# Designing an antibody Fv against a DUF2642 domain-containing protein

The target is a DUF2642 domain-containing protein from Bacillaceae.

Target sequence: MSEYKHDYKHDHKHDHKKCKGIEDILRKLPPNSAVAGVYVNGGLVPLAAFSNLCDCLAYFIDEAGQVYVINVDSIDLIAFGEADVD

Starting Fv, numbered sequentially along each chain: VH: QVHLVQSGAEVKEPGSSVTVSCKASGGTFSLGVASWVRQAPGQGLEWMGGINLILDTTTSAQRFQGRVTFTADESTTTVYMDLSSLRSDDTAVYYCARQEIVELDPDVYRTTNHLDSWGQGTLVTVSS VL: EIVMTQSPATLSLSSGERATLSCRASRSVKNYLAWYQQKPGQAPRLLIYDASTRATGFSARFAGSGSGTEFTLTISSLQSEDSAIYYCQQLRGRGRWTFGQGTKVEIK

Structure prediction before any mutation:
Amino acid sequence: MSEYKHDYKHDHKHDHKKCKGIEDILRKLPPNSAVAGVYVNGGLVPLAAFSNLCDCLAYFIDEAGQVYVINVDSIDLIAFGEADVD
Amino acid sequence: QVHLVQSGAEVKEPGSSVTVSCKASGGTFSLGVASWVRQAPGQGLEWMGGINLILDTTTSAQRFQGRVTFTADESTTTVYMDLSSLRSDDTAVYYCARQEIVELDPDVYRTTNHLDSWGQGTLVTVSS
Amino acid sequence: EIVMTQSPATLSLSSGERATLSCRASRSVKNYLAWYQQKPGQAPRLLIYDASTRATGFSARFAGSGSGTEFTLTISSLQSEDSAIYYCQQLRGRGRWTFGQGTKVEIK
């Protein structure tokens, strides 16, 4: 099992100020807001819902219930809308 | 490699409660998302529910709602399952199991969508 | 609730034969399906995930296939160590997962 702690890997992310626009959008979203996906470094990450935002980390759930933890600085675009969720 | 070590076998009276613990050891500390699965003698696997420590949520299968509680102590890397109002058909081996957390990209982490690691099981016998 | 139905209940074959295990879902689970192997007295062990991806430590003799409502586990050359009960599990939706009732594979 990995000992990856986001605090360790992202100690200096706040210093870059890269997450202002996307972070502002996510900060306004209620928990469980529908999110079809986000683009990270040019690749689509398919999702279903937004959960919360903490310390420049965004937490999402996909249609299978998998939890994604994504550095907000790396989100290029948010695709809103309903995912195929039961 | 993560090892999930569960508490020992228990014999219980009908109407009582049981707590089964599941401690992660052997390298990684994060509990992430844990599930509990039981297996009555000679029967199949039954998912009971679990705890998601990333989102701070719990889920219980409808059959167990009102009787089962899932908790965790992250300082000891331990999750717990409390089952109350025991009856003879609760006699089973209780397994804890967890989803791994994988790095897809330095900026993207995801839980797996399957139960990667399983504890050894805990036999709970409810006298009839 | 999505009901998972496995067939046959027991599969008795000779060493070297091909075993074919079926798993059907009461409604589509897309590819959100796992297979587990359980030997007597042991915890289940992840065998296949995402319907067709083999878990680390299992021989290429194990192959999963299918999507939607019908899934198959194939063991292409049955070995004595493959004697076990095999369970499918659907993992569609947020943590409301169900198992099939299992298929016991026996070596004659």

Every structure and binding outcome here comes from computation rather than experiment.

## Step 1: VH L55D/V108Q

VH L55D/V108Q is probably a much worse binder than the starting design. Originally, VH L55 in CDR-H2 rests on the target's Y59, I61 and V67, while VH V108 in CDR-H3 nestles against its V40, Y68 and I70. The variant cannot be placed reliably on the target. Burying polar groups in these hydrophobic patches is likely costly, though either change could be responsible. The starting design remains the running best.

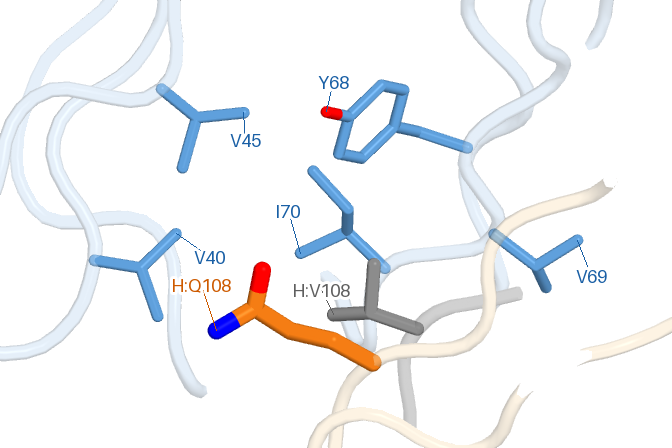
VH V108Q near target V40, Y68 and I70, with the old side chain in gray, the new one in orange and target residues in blue. In every panel, a dashed line is a polar contact in that particular model; the discussion ignores those that don't recur across predictions.

## Step 2: VH F29S/E103D and VL R94L

Predicted engagement of the target wanes sharply with VH F29S/E103D and VL R94L. In CDR-L3, VL R94 lies against target I61, whereas leucine only grazes I61 and G65. Neither VH position, 29 in CDR-H1 or 103 in CDR-H3, holds a consistent contact before or after. So small a contact change hardly explains the drop, and the variant is set aside.

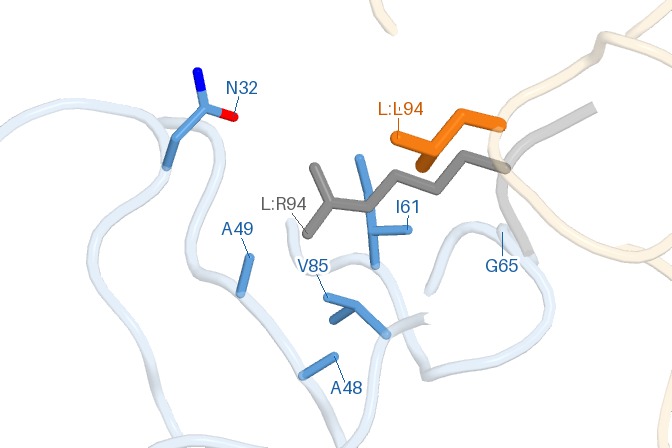
VL R94L with target N32, I61 and G65.

## Step 3: VH V33T/L104P

The interface after VH V33T/L104P is plausibly less stable. VH 33 makes no lasting contact as either residue, and proline removes the light touch of VH L104 on target Y68. Further along CDR-H3, VH R110 and T111 stop packing against target Q66 and V67, and VL R92 loses its salt bridge to target D84. Proline may distort the loop, although the threonine cannot be cleared. Neither change is kept.

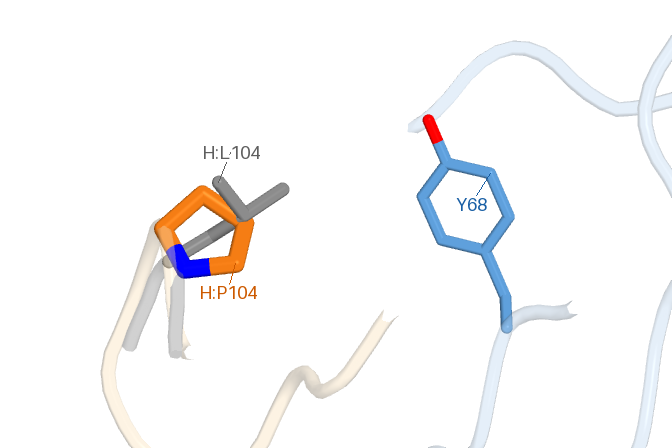
VH L104P beside target Y68.

## Step 4: VH G27F/F29W/L55I

Introducing VH G27F/F29W/L55I is expected to leave binding intact. The new CDR-H1 aromatics, like the residues they replace, have no persistent target contact. Isoleucine at VH 55 covers the same target Y59, I61 and V67 as leucine, suggesting that this patch accepts either hydrophobic shape. Other contacts trade off: VH I101 reaches target V69, for example, while VH I54 leaves target V67. The starting design stays.

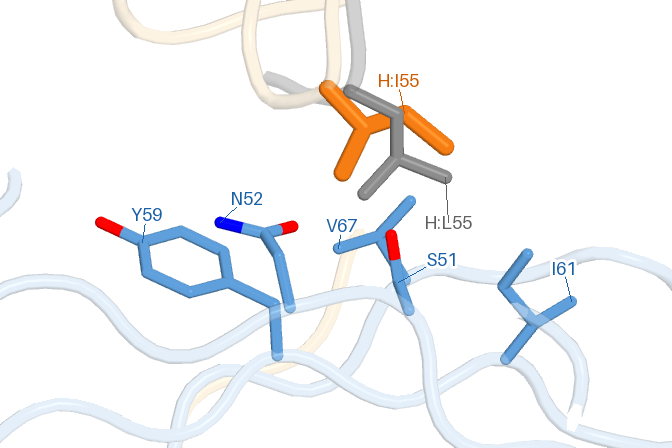
VH L55I against target Y59, I61 and V67.

## Step 5: VH Y109Q/R110S

VH Y109Q/R110S is probably neutral for binding. VH 109 hydrogen-bonds to target V69 backbone to backbone, which glutamine does just as tyrosine did. Serine at VH 110 gives up arginine's hydrogen bond and packing with target Q66 but still meets Y68, and VH L104 settles onto that ring too. Neither original side chain seems essential, but the pair is not adopted.

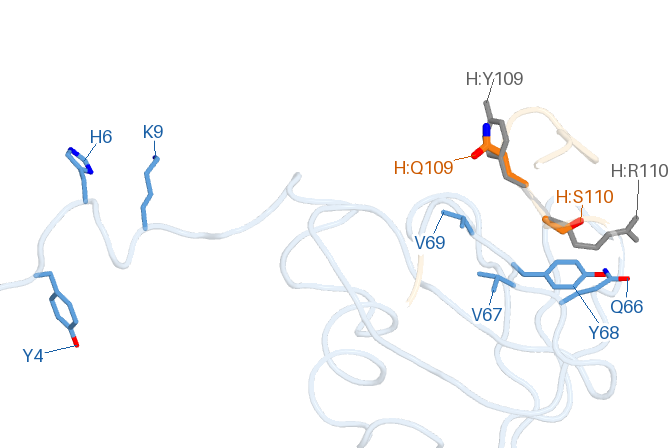
VH Y109Q/R110S along target Q66, V67, Y68 and V69.

## Step 6: VH I54L/I101L

Modelled engagement of the target intensifies with VH I54L/I101L. At VH 54, leucine keeps target V67 but lets go of Y59. At VH 101, where isoleucine had no regular partner, leucine packs against target V69. VH L104 also gains target Y68, while VH N113 and VL Y32 each lose a hydrogen bond and VL R94 leaves target I61. Better hydrophobic coverage of the target strand may outweigh those losses. The pair becomes the running best.

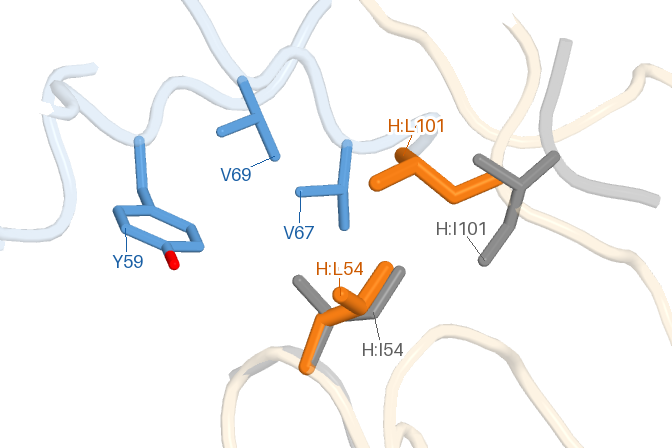
VH I54L/I101L with target Y59, V67 and V69.

## Step 7: VH D107I/Y109W

After VH D107I/Y109W, the interface is plausibly far less stable than in the running best. VH D107 pairs its backbone with target N71 and hydrogen-bonds to S74, while VH Y109 pairs with and leans on target V69. The variant yields no dependable binding mode. Isoleucine brings a nonpolar, branched side chain to a polar spot, and tryptophan adds bulk beside the paired backbones. Either could be the problem, and both are dropped.

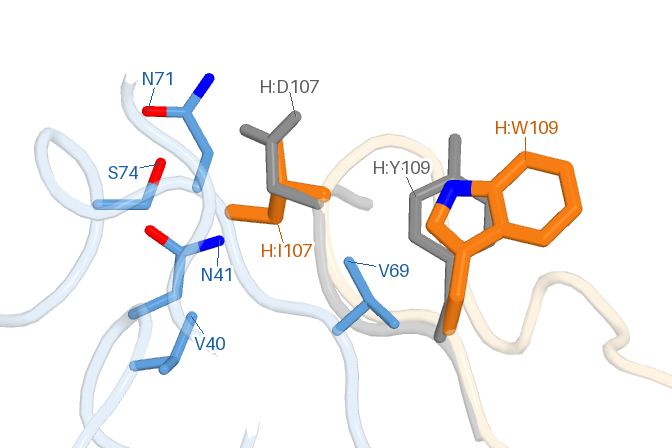
VH D107I/Y109W near target N41, V69, N71 and S74.

## Step 8: VH T111V/N113R

Introducing VH T111V/N113R is predicted to lower binding greatly. Valine retains the backbone pairing and packing of VH T111 with target V67, but it lacks the hydroxyl that makes a further hydrogen bond to that backbone. Arginine at VH 113 extends asparagine's contact with target Q66 to A64 and adds a backbone hydrogen bond to Q66, while VH L101 leaves target V69. The missing hydroxyl is a reasonable suspect, as is arginine's bulk. The running best stands.

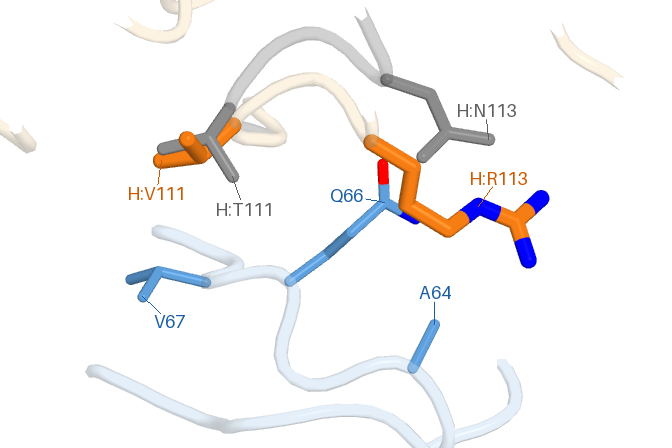
VH T111V/N113R with target A64, Q66 and V67.

## Step 9: VH N52I and VL R92Y/W97F

VH N52I with VL R92Y/W97F is probably a worse binder. VH 52 goes from brushing target V67 to packing against Y59 and V67, but it appears to displace its neighbors: VH L54 and L55 both lose target V67, and L55 also loses I61. Tyrosine at VL 92 exchanges a salt bridge with target D86 for contact with A64, and VL 97 stays marginal. Crowding in CDR-H2 and the lost charge pair may both matter. Nothing carries forward.

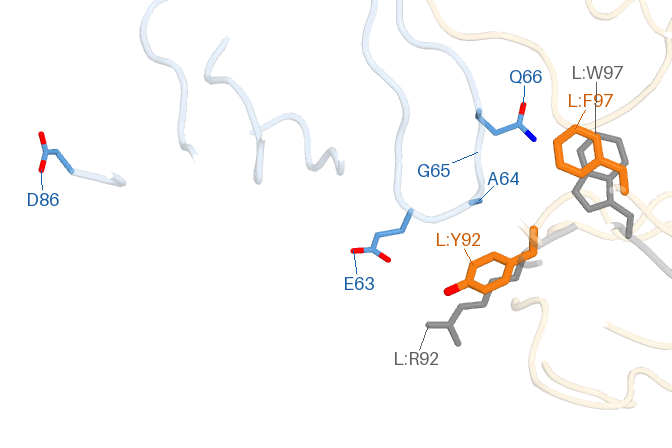
VL R92Y/W97F with target A64, G65, Q66 and D86.

## Step 10: VH R110I/N113Q and VL R94N

Computed engagement of the target persists essentially unchanged with VH R110I/N113Q and VL R94N. Isoleucine at VH 110 covers target Q66 and Y68 as arginine did, so the charge seems dispensable. Glutamine at VH 113 keeps target Q66 and hydrogen-bonds to the A64 backbone. VL 94 goes from packing against target G65 to skimming that loop region. Gains and losses apparently balance, and the step 6 design stays.

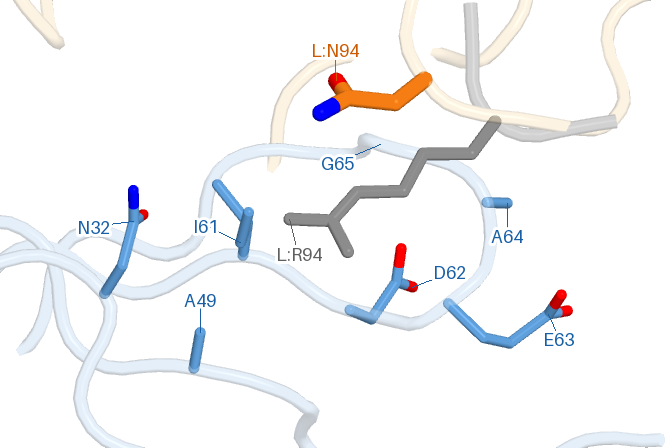
VL R94N near target I61, A64 and G65.

## Step 11: VH L101F/N113F and VL G95Y

The interface after VH L101F/N113F and VL G95Y is plausibly less stable. Phenylalanine at VH 101 adds target V67 to leucine's V69 contact, but VH L54 loses V67, perhaps through competition for space. VH 113 still meets target Q66, and VL 95 merely shifts its faint contact from target A64 to I61. Three added rings gain little new contact, and all are discarded.

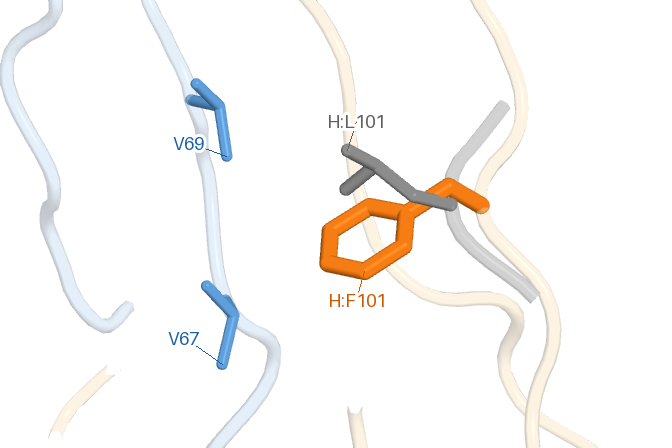
VH L101F over target V67 and V69.

## Step 12: VH G32P/H114R

Introducing VH G32P/H114R is expected to raise binding. Neither position has a sustained target contact before or after, and VH L55 actually loses its packing against target Y59, so the contacts do not explain the gain. Proline might stiffen CDR-H1, or arginine might suit the target's acidic surface from a distance, but both ideas are conjecture. This is the new running best.

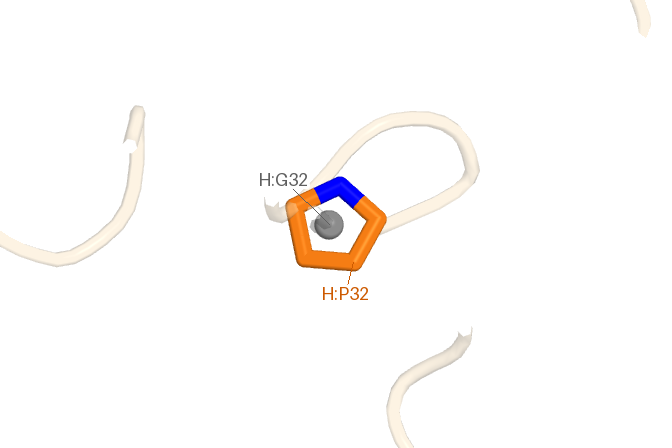
VH G32P, with no target residue close enough to be drawn.

## Step 13: VH L54P/V108T and VL G93A

VH L54P/V108T with VL G93A is probably a far worse binder. Threonine at VH 108 keeps only target I70 out of valine's V40, Y68 and I70. Proline moves VH 54 from target V67 to Y59, VL 93 loses its slight contact with target A64, and the Fv sits differently. Threonine is about valine's size, so polarity in this hydrophobic site is a likely cost, echoing step 1, though the other changes may contribute. None is retained.

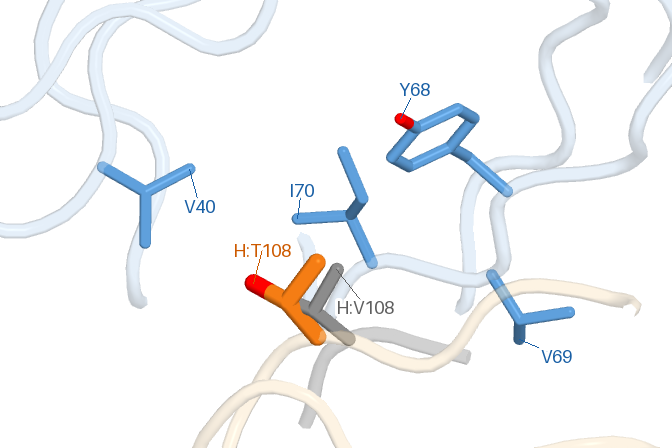
VH V108T among target V40, Y68 and I70.

## Step 14: VH F29A/Y109S and VL R96P

Predicted engagement of the target intensifies with VH F29A/Y109S and VL R96P. Serine preserves the backbone pairing of VH 109 with target V69, and the other two positions remain without stable contacts. The Fv shifts, adding hydrogen bonds from VH D107 to target N71, VH R110 to target Y68 and VL R94 to target N32, while VH L104 leaves Y68. The benefit may come from this reseating, which cannot be assigned to one change. All three join the running best.

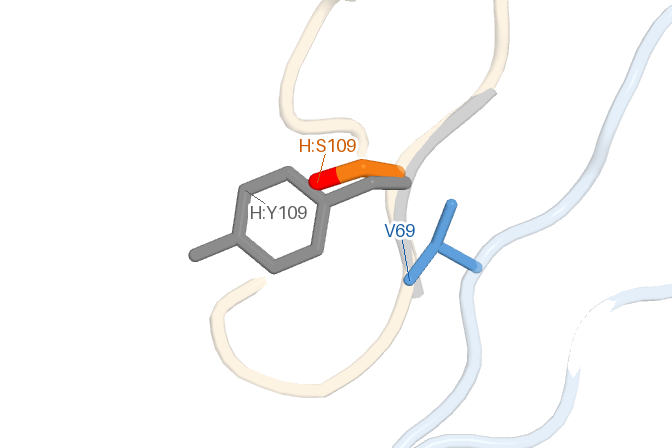
VH Y109S beside target V69.

## Step 15: VH T111S/N113T

The interface after VH T111S/N113T is plausibly less stable. Serine at VH 111 keeps both hydrogen bonds to target V67 but, lacking threonine's methyl, no longer packs against it. VH 113 still contacts target Q66, and VH L101 regains target V69. Together with step 8, this suggests that VH 111 needs both hydroxyl and methyl, although VH 113 changes in both variants. The pair is not kept.

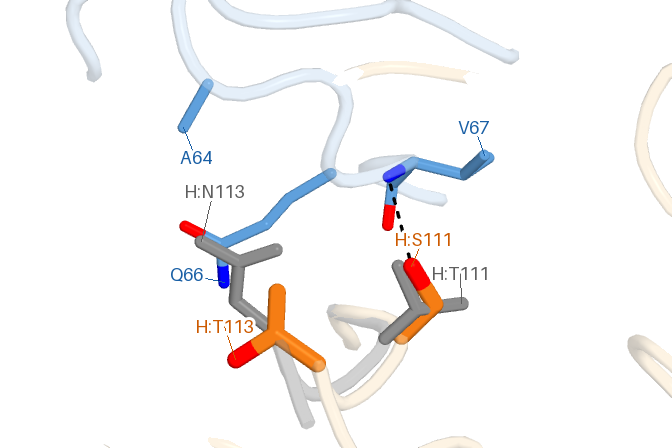
VH T111S/N113T with target A64, Q66 and V67.

## Step 16: VH D107S/S109Y

Introducing VH D107S/S109Y is predicted to leave binding about where it is. Serine at VH 107 loses aspartate's packing and side-chain hydrogen bonds to target N41 and N71, but keeps the N71 backbone pairing and bonds to S74. The restored VH Y109 still pairs with target V69. Elsewhere, VH R110 gains a salt bridge to target D62 as VL K30 loses one to E63. A small polar residue seems adequate at VH 107. The step 14 design stays.

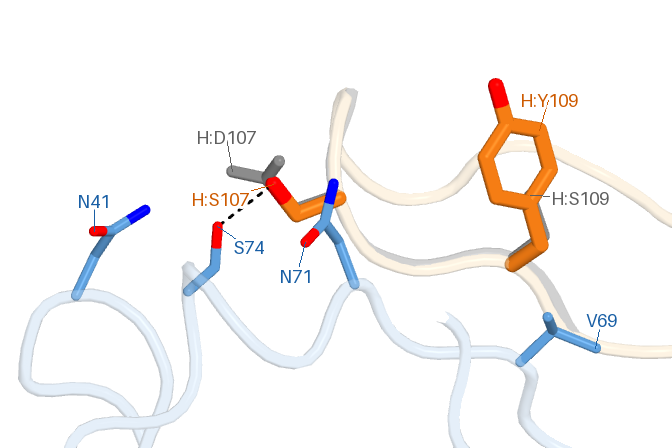
VH D107S/S109Y with target N41, V69, N71 and S74.

## Step 17: VH V108L/R110I and VL Y32L

VH V108L/R110I with VL Y32L is probably a much worse binder. In the running best, VH V108 fits against target V40, Y68 and I70, VH R110 meets target Q66 and Y68, and VL Y32 covers target A64. No convincing complex emerges for the variant. Since VH R110I is tolerated in step 10, albeit in an earlier design, suspicion falls more on overfilling at VH 108 or losing the VL ring. These changes are dropped.

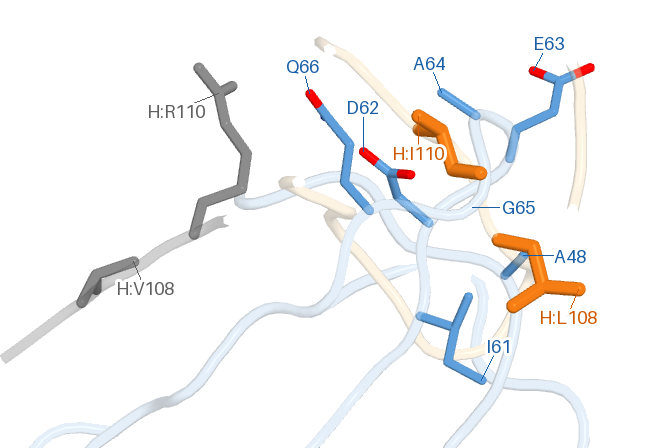
VH V108L/R110I laid onto the earlier design's pose, near target E63, A64, G65 and Q66.

## The resulting design

The overall best is the step 14 design, carrying VH F29A/G32P/I54L/I101L/Y109S/H114R and VL R96P. Its interface is modelled with confidence, and it is predicted to bind far better than the start.

Final Fv: VH: QVHLVQSGAEVKEPGSSVTVSCKASGGTASLPVASWVRQAPGQGLEWMGGINLLLDTTTSAQRFQGRVTFTADESTTTVYMDLSSLRSDDTAVYYCARQELVELDPDVSRTTNRLDSWGQGTLVTVSS VL: EIVMTQSPATLSLSSGERATLSCRASRSVKNYLAWYQQKPGQAPRLLIYDASTRATGFSARFAGSGSGTEFTLTISSLQSEDSAIYYCQQLRGRGPWTFGQGTKVEIK

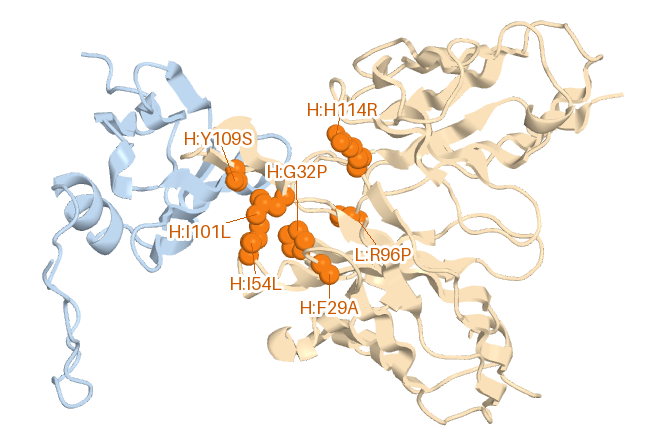
The whole final complex, with the target pale blue, the binder pale orange and side chains that differ from the start as orange spheres.

## What this target wants from a binder

The predictions favor a CDR-H3 that runs along the target's strand, with VH 107, 109 and 111 pairing their backbones to target N71, V69 and V67. They favor a small polar side chain at VH 107, valine at VH 108 for the target's V40/Y68/I70 patch, and threonine at VH 111. VH 109 accepts serine, glutamine or tyrosine, and VH 110 can meet target Y68 without a charge.

Around this core, they favor aliphatic residues at VH 54 and 55 over target Y59, I61 and V67, and asparagine or glutamine at VH 113 beside target Q66. The light chain holds the neighboring target loop, with VL K30 opposite E63 and VL Y32 and G93 at A64.

The things to avoid appear to be polar groups in the hydrophobic patches, a larger residue at VH 108, crowding around target V67, and proline at VH 54 or 104. Every variant combines changes, so these preferences are inferences, and some predicted gains involve positions with no steady contact at all.